A binder for this site has to satisfy several kinds of chemistry at once. The target surface puts acidic side chains, basic side chains and a greasy, partly aromatic patch close together, so a residue that suits one neighbour may sit badly beside the next. The target is a DUF3077 domain-containing protein from Pseudomonas, and the binder is a nanobody, a single antibody domain that reaches out with three loops, CDR1, CDR2 and CDR3. Every structure and every binding effect described here is computed; nothing has been measured. Residues are numbered sequentially along each chain as shown.

Target sequence: MRQYRRVYDLEVNVAYEIKPFENGVLMALASLTYALKKSPGFDSSALDAAAKFFVDIPARGCSDGDDFDAYEWPLSVVQRSVADIEKLLENKGN

Starting binder sequence: EVQLVESGGGLVQAGGSLRLSCVASGITIGNLRYAWYRQPPGNERDWVATIDGDRTRYADSVKGRFTVSRDNAKNTLYLQMNSLEPEDTATYYCWDYWYEIWGQGTLVTVSS

In silico complex, binder last:
Amino acid sequence: MRQYRRVYDLEVNVAYEIKPFENGVLMALASLTYALKKSPGFDSSALDAAAKFFVDIPARGCSDGDDFDAYEWPLSVVQRSVADIEKLLENKGN
Amino acid sequence: EVQLVESGGGLVQAGGSLRLSCVASGITIGNLRYAWYRQPPGNERDWVATIDGDRTRYADSVKGRFTVSRDNAKNTLYLQMNSLEPEDTATYYCWDYWYEIWGQGTLVTVSS
């Protein structure tokens, strides 16, 4: 408990930080991807290819270092398999 | 209890190599998104490398010298560091993006 508070305080001072809204958007993307990829006949490879296209050709201002790392994360969510998302759900807990 | 525990740091001469480990417990690394960061003495944490599924990304300062990988049988991430330079001196941390936790860090000191 007290160790987590110290790590959390230190983490607030790092350049990369996930805000509550961004976290909500990531969870929403994971939820949608899960539901879609579980649906029979859904074209998972088309979704993956579209997301990969935006990884390969990043939005303006999102191509370098920490900015690209942050940008890539939501795009990686839609490329995840059902098994990967199930593991994510299994890991989430407090 | 969920933990990330880094190890493998130490003192090494410039040009040398080290392999860092990050063992996860209470969660499964799988193909999920993880990163290595480092904090040089007196500075902010800097992003070093990310592994997500089969994709890897590296900061420009470490490209060609560092390699991130994982071994799911051991639930462990690795950072292979080659051609070390004094500027690589830092405490190295692993980071779980989804669970949002850091390990305690492992110190790497590179001497000339």

In the starting model, CDR1 lies along the target's K87, L88 and N91, and the binder's R33 forms salt bridges with the target's D69 and E72. In CDR2, T50 hydrogen-bonds to D69, D52 pairs with R80 and hydrogen-bonds to S76, and R55 pairs with E72. In CDR3, Y97 hydrogen-bonds to D69 and packs on W73, while W98 covers a patch made of L26, M27, W73, V77 and L88. Each variant below is built on the parent, the best design so far.

### I27T with W98F

This variant replaces I27 in CDR1 and W98 in CDR3. For I27T with W98F, the predicted change in affinity is a large loss, and the parent stays as it was. In the parent, I27 packs on the target's N91, while W98 fills the greasy patch and its backbone hydrogen-bonds to K92. The model gives no reliable placement for T27 or F98, so their new contacts can't be read. One inference is that the smaller F98 ring covers less of the patch than tryptophan does, but the two substitutions are not separated.

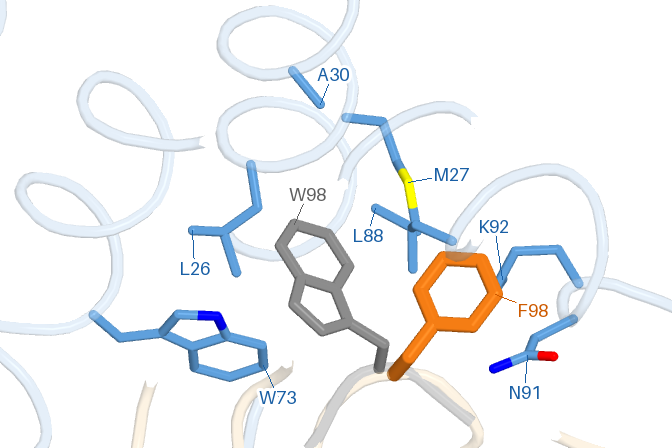
Close-up of W98F laid onto the earlier design's pose, with the old side chain gray, the new one orange and target residues including M27, W73 and L88 blue. Throughout, dashed lines are the polar contacts of just the one model drawn; only those that persist from model to model count as bonds in the text.

### T28K with N31Y

Both substitutions fall in CDR1. The predicted affinity class for T28K with N31Y is badly compromised, so neither is carried forward. The parent's T28 packs on the target's K87 and bonds through its backbone to N91; the backbone of N31 bonds to R80. The variant's contacts here are too uncertain to describe. A likely problem is charge: K28 would bring a positive group towards the already positive K87.

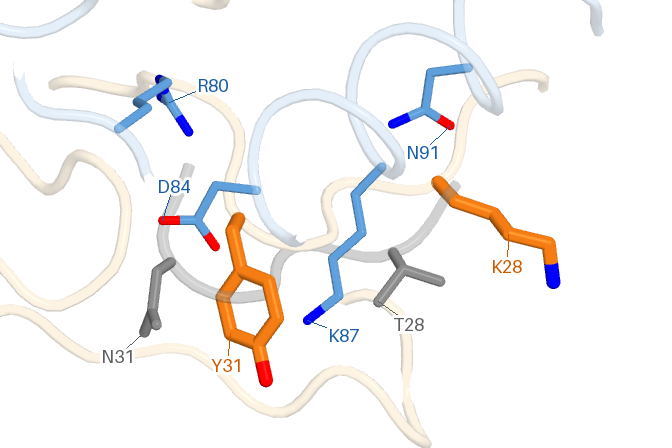
Close-up of T28K and N31Y near the target's R80, D84, K87 and N91.

### N31E with D52H

Here CDR1 receives N31E and CDR2 receives D52H. Next to the parent, this variant is predicted to bind the target much worse, and the parent is kept. D52 had been doing two jobs, hydrogen-bonding to the target's S76 and forming a salt bridge with R80. No trustworthy pose emerges for E31 or H52. Histidine lacks the negative charge that D52 offers R80, which may contribute to the loss, though N31E could equally be involved.

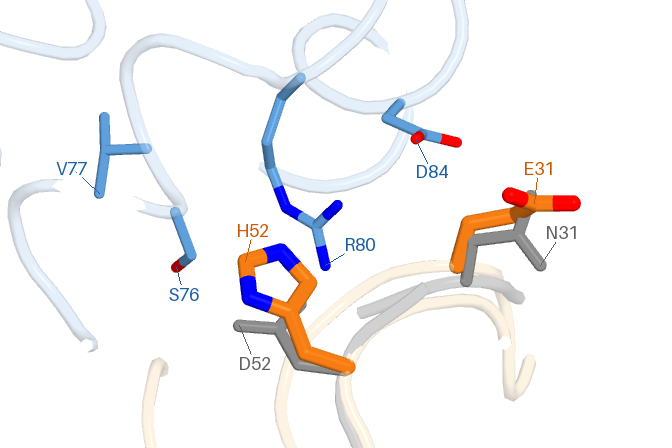
Close-up of N31E and D52H laid onto the earlier design's pose, near the target's S76, R80 and D84.

### D52A, R55Y and Y99K

This variant changes two CDR2 positions and one in CDR3. Together, D52A, R55Y and Y99K are predicted to render the binder less potent at binding the target, and the parent stands. A52 loses both the S76 hydrogen bond and the R80 salt bridge. Y55 replaces the salt bridge to E72 with a hydrogen bond, and also packs on E72, S76 and Q79. K99, like Y99 before it, makes only marginal contact. The whole binder shifts, and I27 and T28 lose their contacts with N91 and K87. The plainest inference is that alanine cannot replace the charge of D52, but the shift blurs the blame.

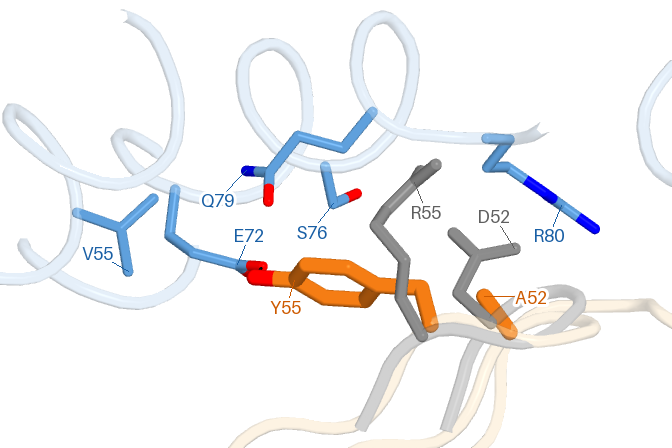
Close-up of D52A and R55Y with the old binder laid onto the new pose, near the target's E72, S76, Q79 and R80.

### R55Q with W95Y

R55 in CDR2 becomes glutamine, and W95 in CDR3 becomes tyrosine. It would seem from the prediction that R55Q with W95Y leaves affinity for the target lower; the parent is unchanged. R55 pairs with the target's E72, whereas W95 has no lasting contact in this parent. The variant's own contacts can't be assigned with confidence. Glutamine is neutral, so it cannot form a salt bridge with E72, a plausible part of the loss.

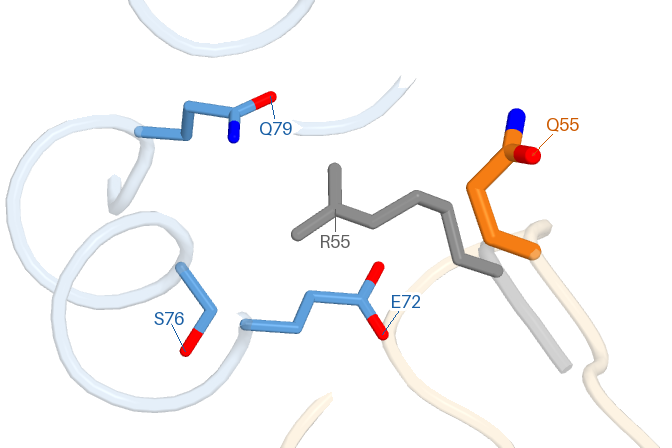
Close-up of R55Q near the target's E72, S76 and Q79.

### T28Y with G53S

T28Y enlarges a CDR1 side chain, and G53S adds a small polar one in CDR2. For this variant the predicted change in affinity is a loss, and both substitutions are dropped. T28 packs on K87 and bonds through its backbone to N91; G53 only grazes R80. With Y28 and S53 the model offers no dependable contacts. The bulk of tyrosine may be hard to fit in T28's place, but that remains a guess.

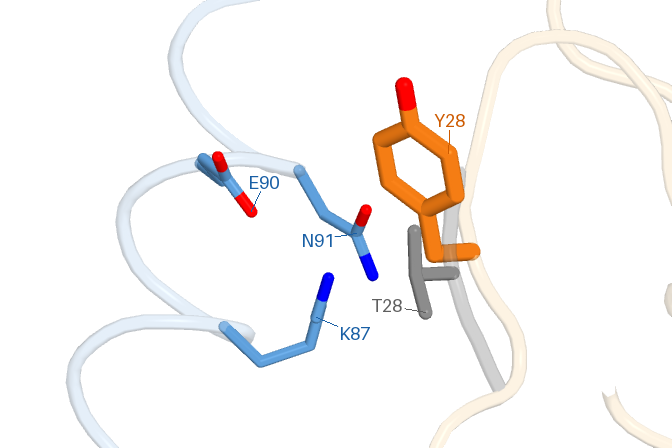
Close-up of T28Y near the target's K87, E90 and N91.

### G26H, Y99F and E100Q

This variant changes G26 at the start of CDR1 and the neighbouring CDR3 residues Y99 and E100. The predicted affinity class for G26H, Y99F and E100Q is improved, and all three substitutions pass into the new parent. H26 merely brushes the target's N94. F99 packs on N91 and K92, where Y99 had only slight contact. Q100 packs on I18 and its side chain hydrogen-bonds to that residue's backbone, whereas E100 touched I18 and N23 only lightly. Losing a charge at 100 and a hydroxyl at 99 may help both residues settle, though the three effects are not isolated.

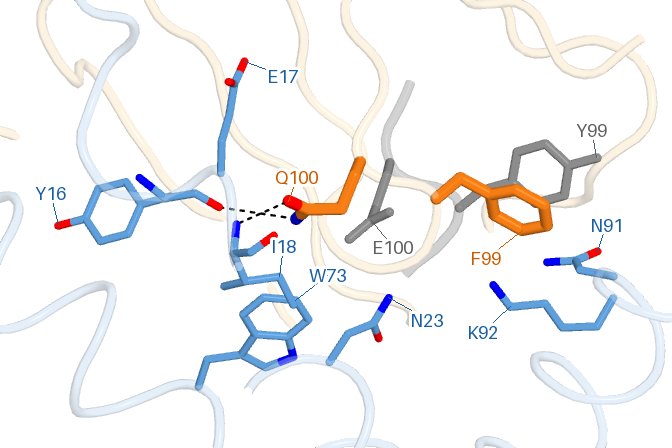
Close-up of Y99F and E100Q near the target's I18, N91 and K92.

### R55K with W98D

R55K keeps a positive charge in CDR2, while W98D swaps a large aromatic residue in CDR3 for a small acid. Next to the parent, this variant is predicted to bind the target better, and both substitutions are carried forward. In this parent R55 hydrogen-bonds to Q79; K55 forms a salt bridge with E72 instead. D98 gives up most of the greasy patch but still packs on L88, keeps its backbone hydrogen bond to K92 and gains a salt bridge with R80. D52 loses its own salt bridge with R80, while L32 now packs on R80, and W47 on D66 and D69. The inference is that an acid suits the positive R80 well enough to offset the lost packing. The credit is shared between the two substitutions.

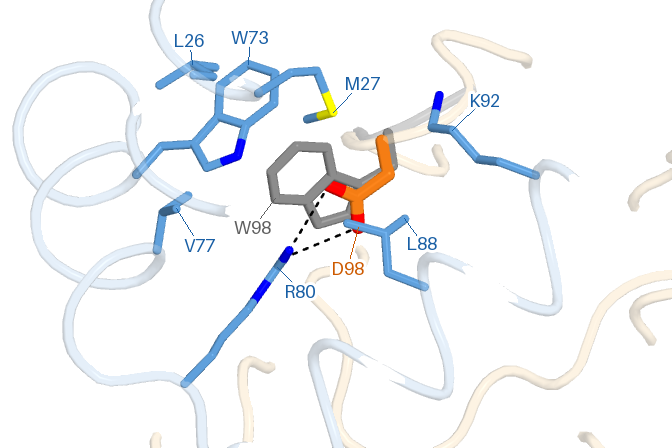
Close-up of W98D near the target's L26, M27, W73, R80, L88 and K92.

### T50N with K55T

Both substitutions are in CDR2. T50N with K55T is predicted to render the binder less potent at binding the target, so the parent keeps T50 and K55. N50 preserves the hydrogen bond to D69, but T55 has no lasting contact where K55 paired with E72. In CDR3, W95 also loses its packing on E17. Threonine carries no charge to offer E72, the likeliest reason the contacts suggest.

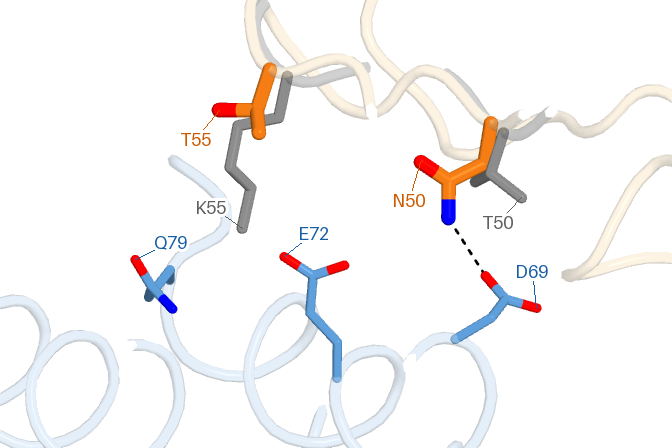
Close-up of T50N and K55T near the target's D69, E72 and Q79.

### T28P, L32F and T50R

Two CDR1 residues and one in CDR2 change together. It would seem from the prediction that T28P, L32F and T50R leave affinity for the target far lower, and none is kept. P28 packs on L88 and N91 but loses both the K87 contact and the backbone bond to N91. F32 touches the same residues as L32: R80, D84 and L88. R50 gains a salt bridge with D69, yet the binder shifts, I27 leaves N91, and W47 leaves G65 and D66. Perhaps the larger R50 and F32 side chains force that shift; in any case, the added salt bridge does not rescue the variant.

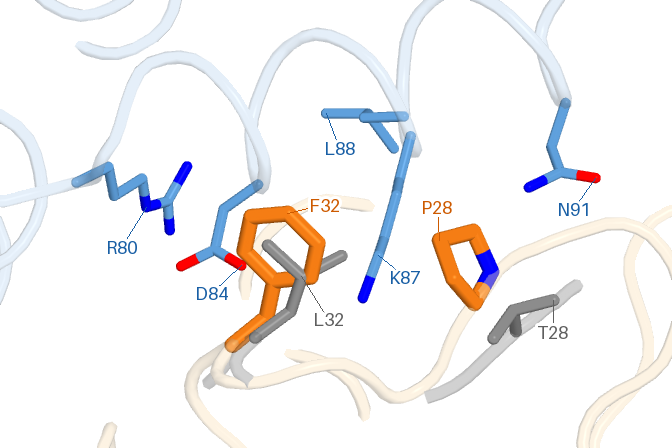
Close-up of T28P and L32F near the target's R80, D84, K87, L88 and N91.

### T28S with T50L

T28S is a small trim in CDR1; T50L puts a greasy side chain in CDR2. For this variant the predicted change in affinity is a large loss, and the parent remains. T50 hydrogen-bonds to D69, and T28 contacts K87 and N91. The replacements have no placement firm enough to interpret. Leucine's side chain cannot hydrogen-bond, so it is a poor partner for the acidic D69, which probably matters here.

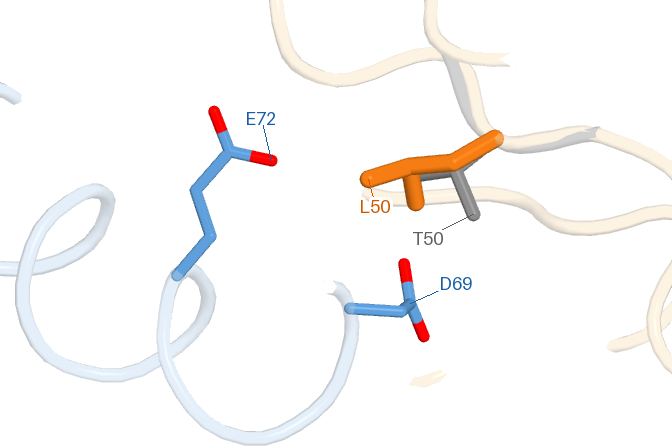
Close-up of T50L laid onto the earlier design's pose, near the target's D69 and E72.

### T28Y with K55R

T28Y returns, now with K55R in CDR2. The predicted affinity class for T28Y with K55R is compromised, and the parent keeps T28 and K55. Y28 still packs on K87 and keeps its backbone bond to N91. R55 still pairs with E72 and even adds a hydrogen bond to Q79. The listed contacts therefore do not explain the loss, a reminder that counting interactions is not the same as predicting affinity.

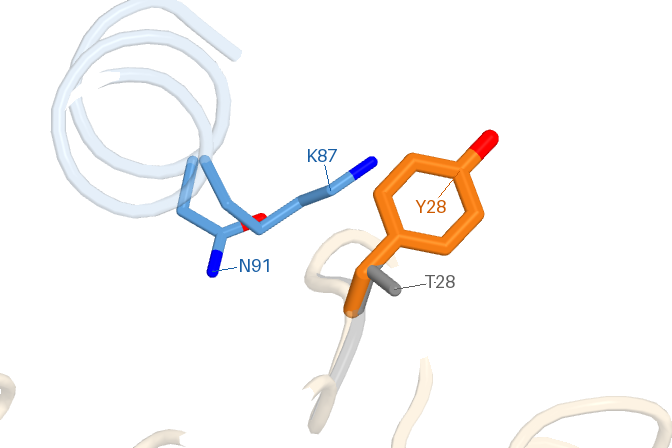
Close-up of T28Y near the target's K87 and N91.

### D98N with F99K

These neighbouring CDR3 substitutions remove one charge and add another. Next to the parent, the D98N with F99K variant is predicted to bind the target much worse, so D98 and F99 stay. N98 still packs on L88 and bonds through its backbone to K92, but its salt bridge with R80 is gone. K99 packs on N91 and its side chain hydrogen-bonds to the backbones of N91 and N94, but it no longer packs on K92. D52 regains a salt bridge with R80, while N31 trades its hydrogen bond to D84 for a backbone bond to R80. Asparagine's lack of charge accounts for the broken salt bridge; how much of the loss it explains is unclear.

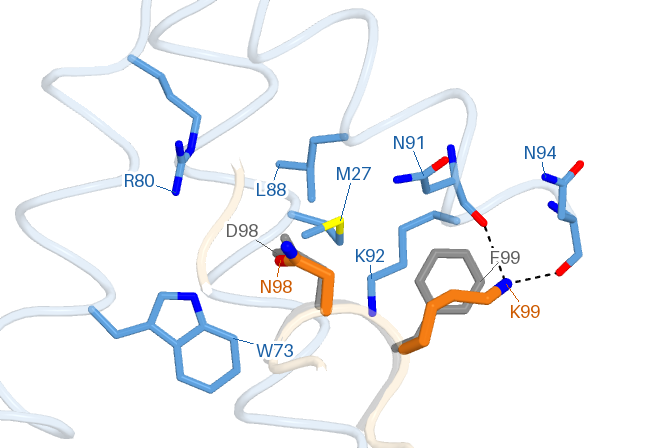
Close-up of D98N and F99K near the target's R80, L88, N91, K92 and N94.

### Y97L with F99M

Two aromatic CDR3 residues become flexible, greasy ones. Y97L with F99M is predicted to render the binder much less potent at binding the target, and the parent is retained. Y97 hydrogen-bonds to D69 and packs on D69 and W73; F99 packs on N91 and K92. The model cannot place L97 or M99 securely. Leucine has no hydroxyl with which to keep the D69 hydrogen bond, a reasonable partial explanation.

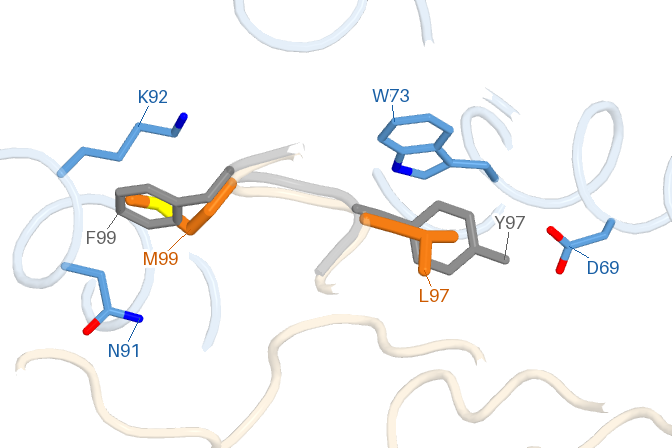
Close-up of Y97L and F99M laid onto the earlier design's pose, near the target's D69, W73, N91 and K92.

### N31D, L32I and D98F

This variant combines two CDR1 substitutions with one in CDR3. It would seem from the prediction that N31D, L32I and D98F leave affinity for the target far lower, and all three are set aside. N31 hydrogen-bonds to and packs on D84, L32 packs on R80, D84 and L88, and D98 pairs with R80. The new side chains have no well-defined pose. Phenylalanine cannot supply the negative charge that D98 gives R80, but N31D and L32I may also contribute.

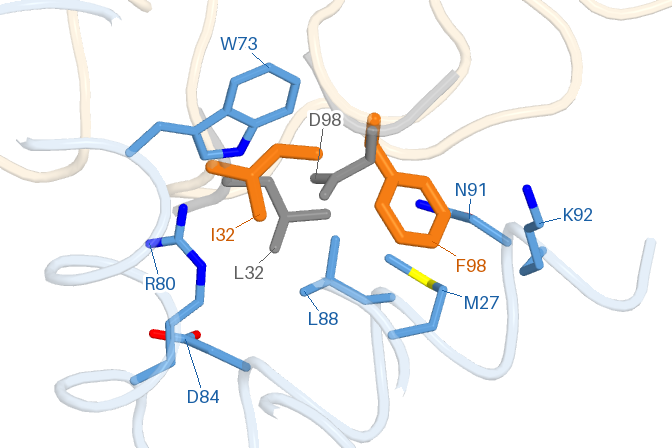
Close-up of L32I and D98F near the target's R80, D84, L88 and K92.

### I27T with D98Q

I27T makes a CDR1 residue more polar, and D98Q neutralizes a CDR3 acid. For this variant the predicted change in affinity is a large loss, and the parent holds. T27 swaps packing on N91 for a hydrogen bond to it. Q98 still packs on L88 but loses both the salt bridge with R80 and the backbone bond to K92. D52 pairs with R80 again and R33 packs on E72, yet T28 leaves K87 and W95 leaves E17. Glutamine is polar but uncharged, so it cannot replace aspartate's pairing with R80.

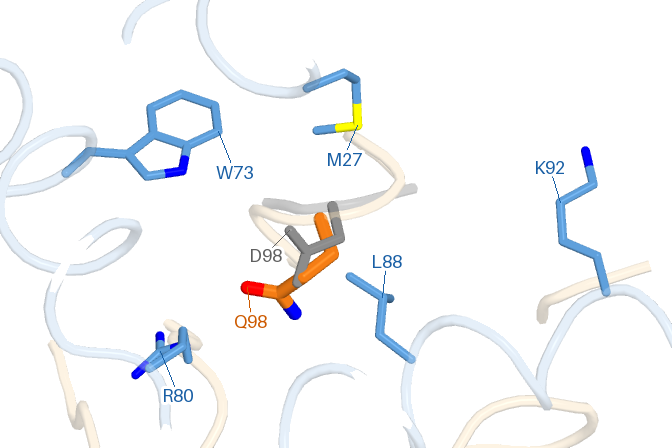
Close-up of D98Q near the target's R80, L88 and K92.

### R33T with Y97E

R33T removes a positive charge from CDR1, and Y97E adds a negative one to CDR3. The predicted affinity class for R33T with Y97E is badly compromised, so the parent is unchanged. R33 forms salt bridges with D69 and E72, hydrogen-bonds to D69's backbone and packs on W73; Y97 also meets D69 and W73. Neither replacement can be positioned reliably. The combined change in charge is unfavourable beside two target acids, which likely drives much of the loss.

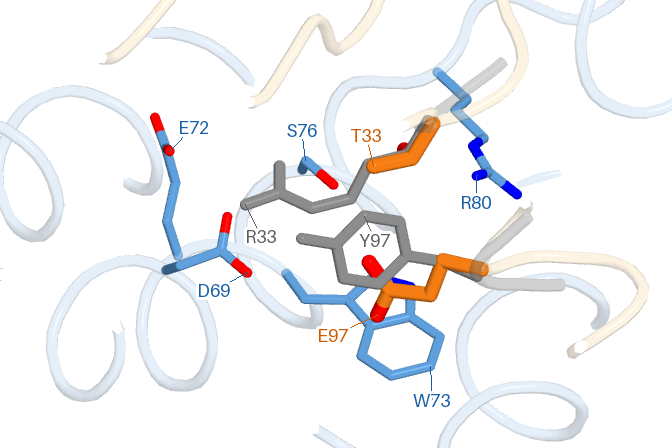
Close-up of R33T and Y97E laid onto the earlier design's pose, near the target's D69, E72 and W73.

### The best design and what this target wants

The best design is the parent that emerges from R55K with W98D. It carries G26H, R55K, W98D, Y99F and E100Q, and is predicted to bind far better than the starting binder.

Final binder sequence: EVQLVESGGGLVQAGGSLRLSCVASHITIGNLRYAWYRQPPGNERDWVATIDGDKTRYADSVKGRFTVSRDNAKNTLYLQMNSLEPEDTATYYCWDYDFQIWGQGTLVTVSS

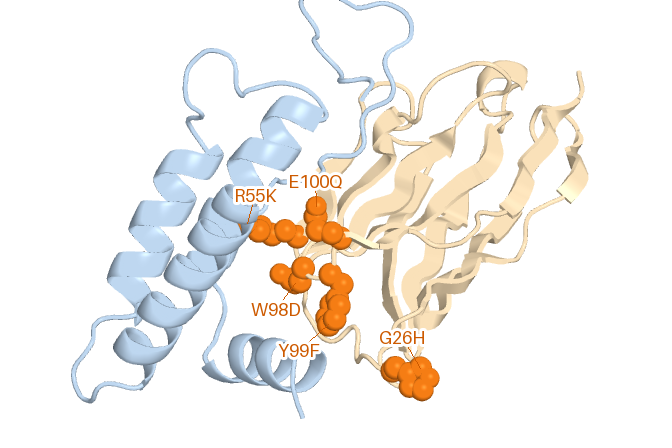
The whole final complex, with the target pale blue, the binder pale orange and the side chains that differ from the start shown as orange spheres.

The predictions favor matching charge to charge. Facing the target's D69 and E72, they favor a positive side chain at 33 and lysine at 55; neutral residues at 55 always accompany a loss, and arginine does no better than lysine in the one later comparison. Facing R80, they favor aspartate at 98: asparagine, glutamine and phenylalanine all come with large losses there, though always alongside other substitutions. D52 keeps its hydrogen bond to S76, and both of its replacements accompany losses.

Around the charges, the predictions favor a hydrogen-bonding aromatic, tyrosine, at 97 against D69 and W73, and a plain aromatic, phenylalanine, at 99 against N91 and K92. Glutamine at 100 suits I18. Threonine at 50 is best left alone: asparagine and arginine both keep contact with D69, yet their variants still lose. In CDR1, I27, T28, N31 and L32 belong to a closely fitted edge along R80, D84, K87, L88 and N91, and every variant that alters any of them is predicted to be worse.

What to avoid, then, is neutralizing a residue that pairs with a target charge, placing an acid beside D69 and E72, or crowding CDR1. Most substitutions were tested in company, so these are leanings rather than proofs, and single substitutions would be the way to separate them.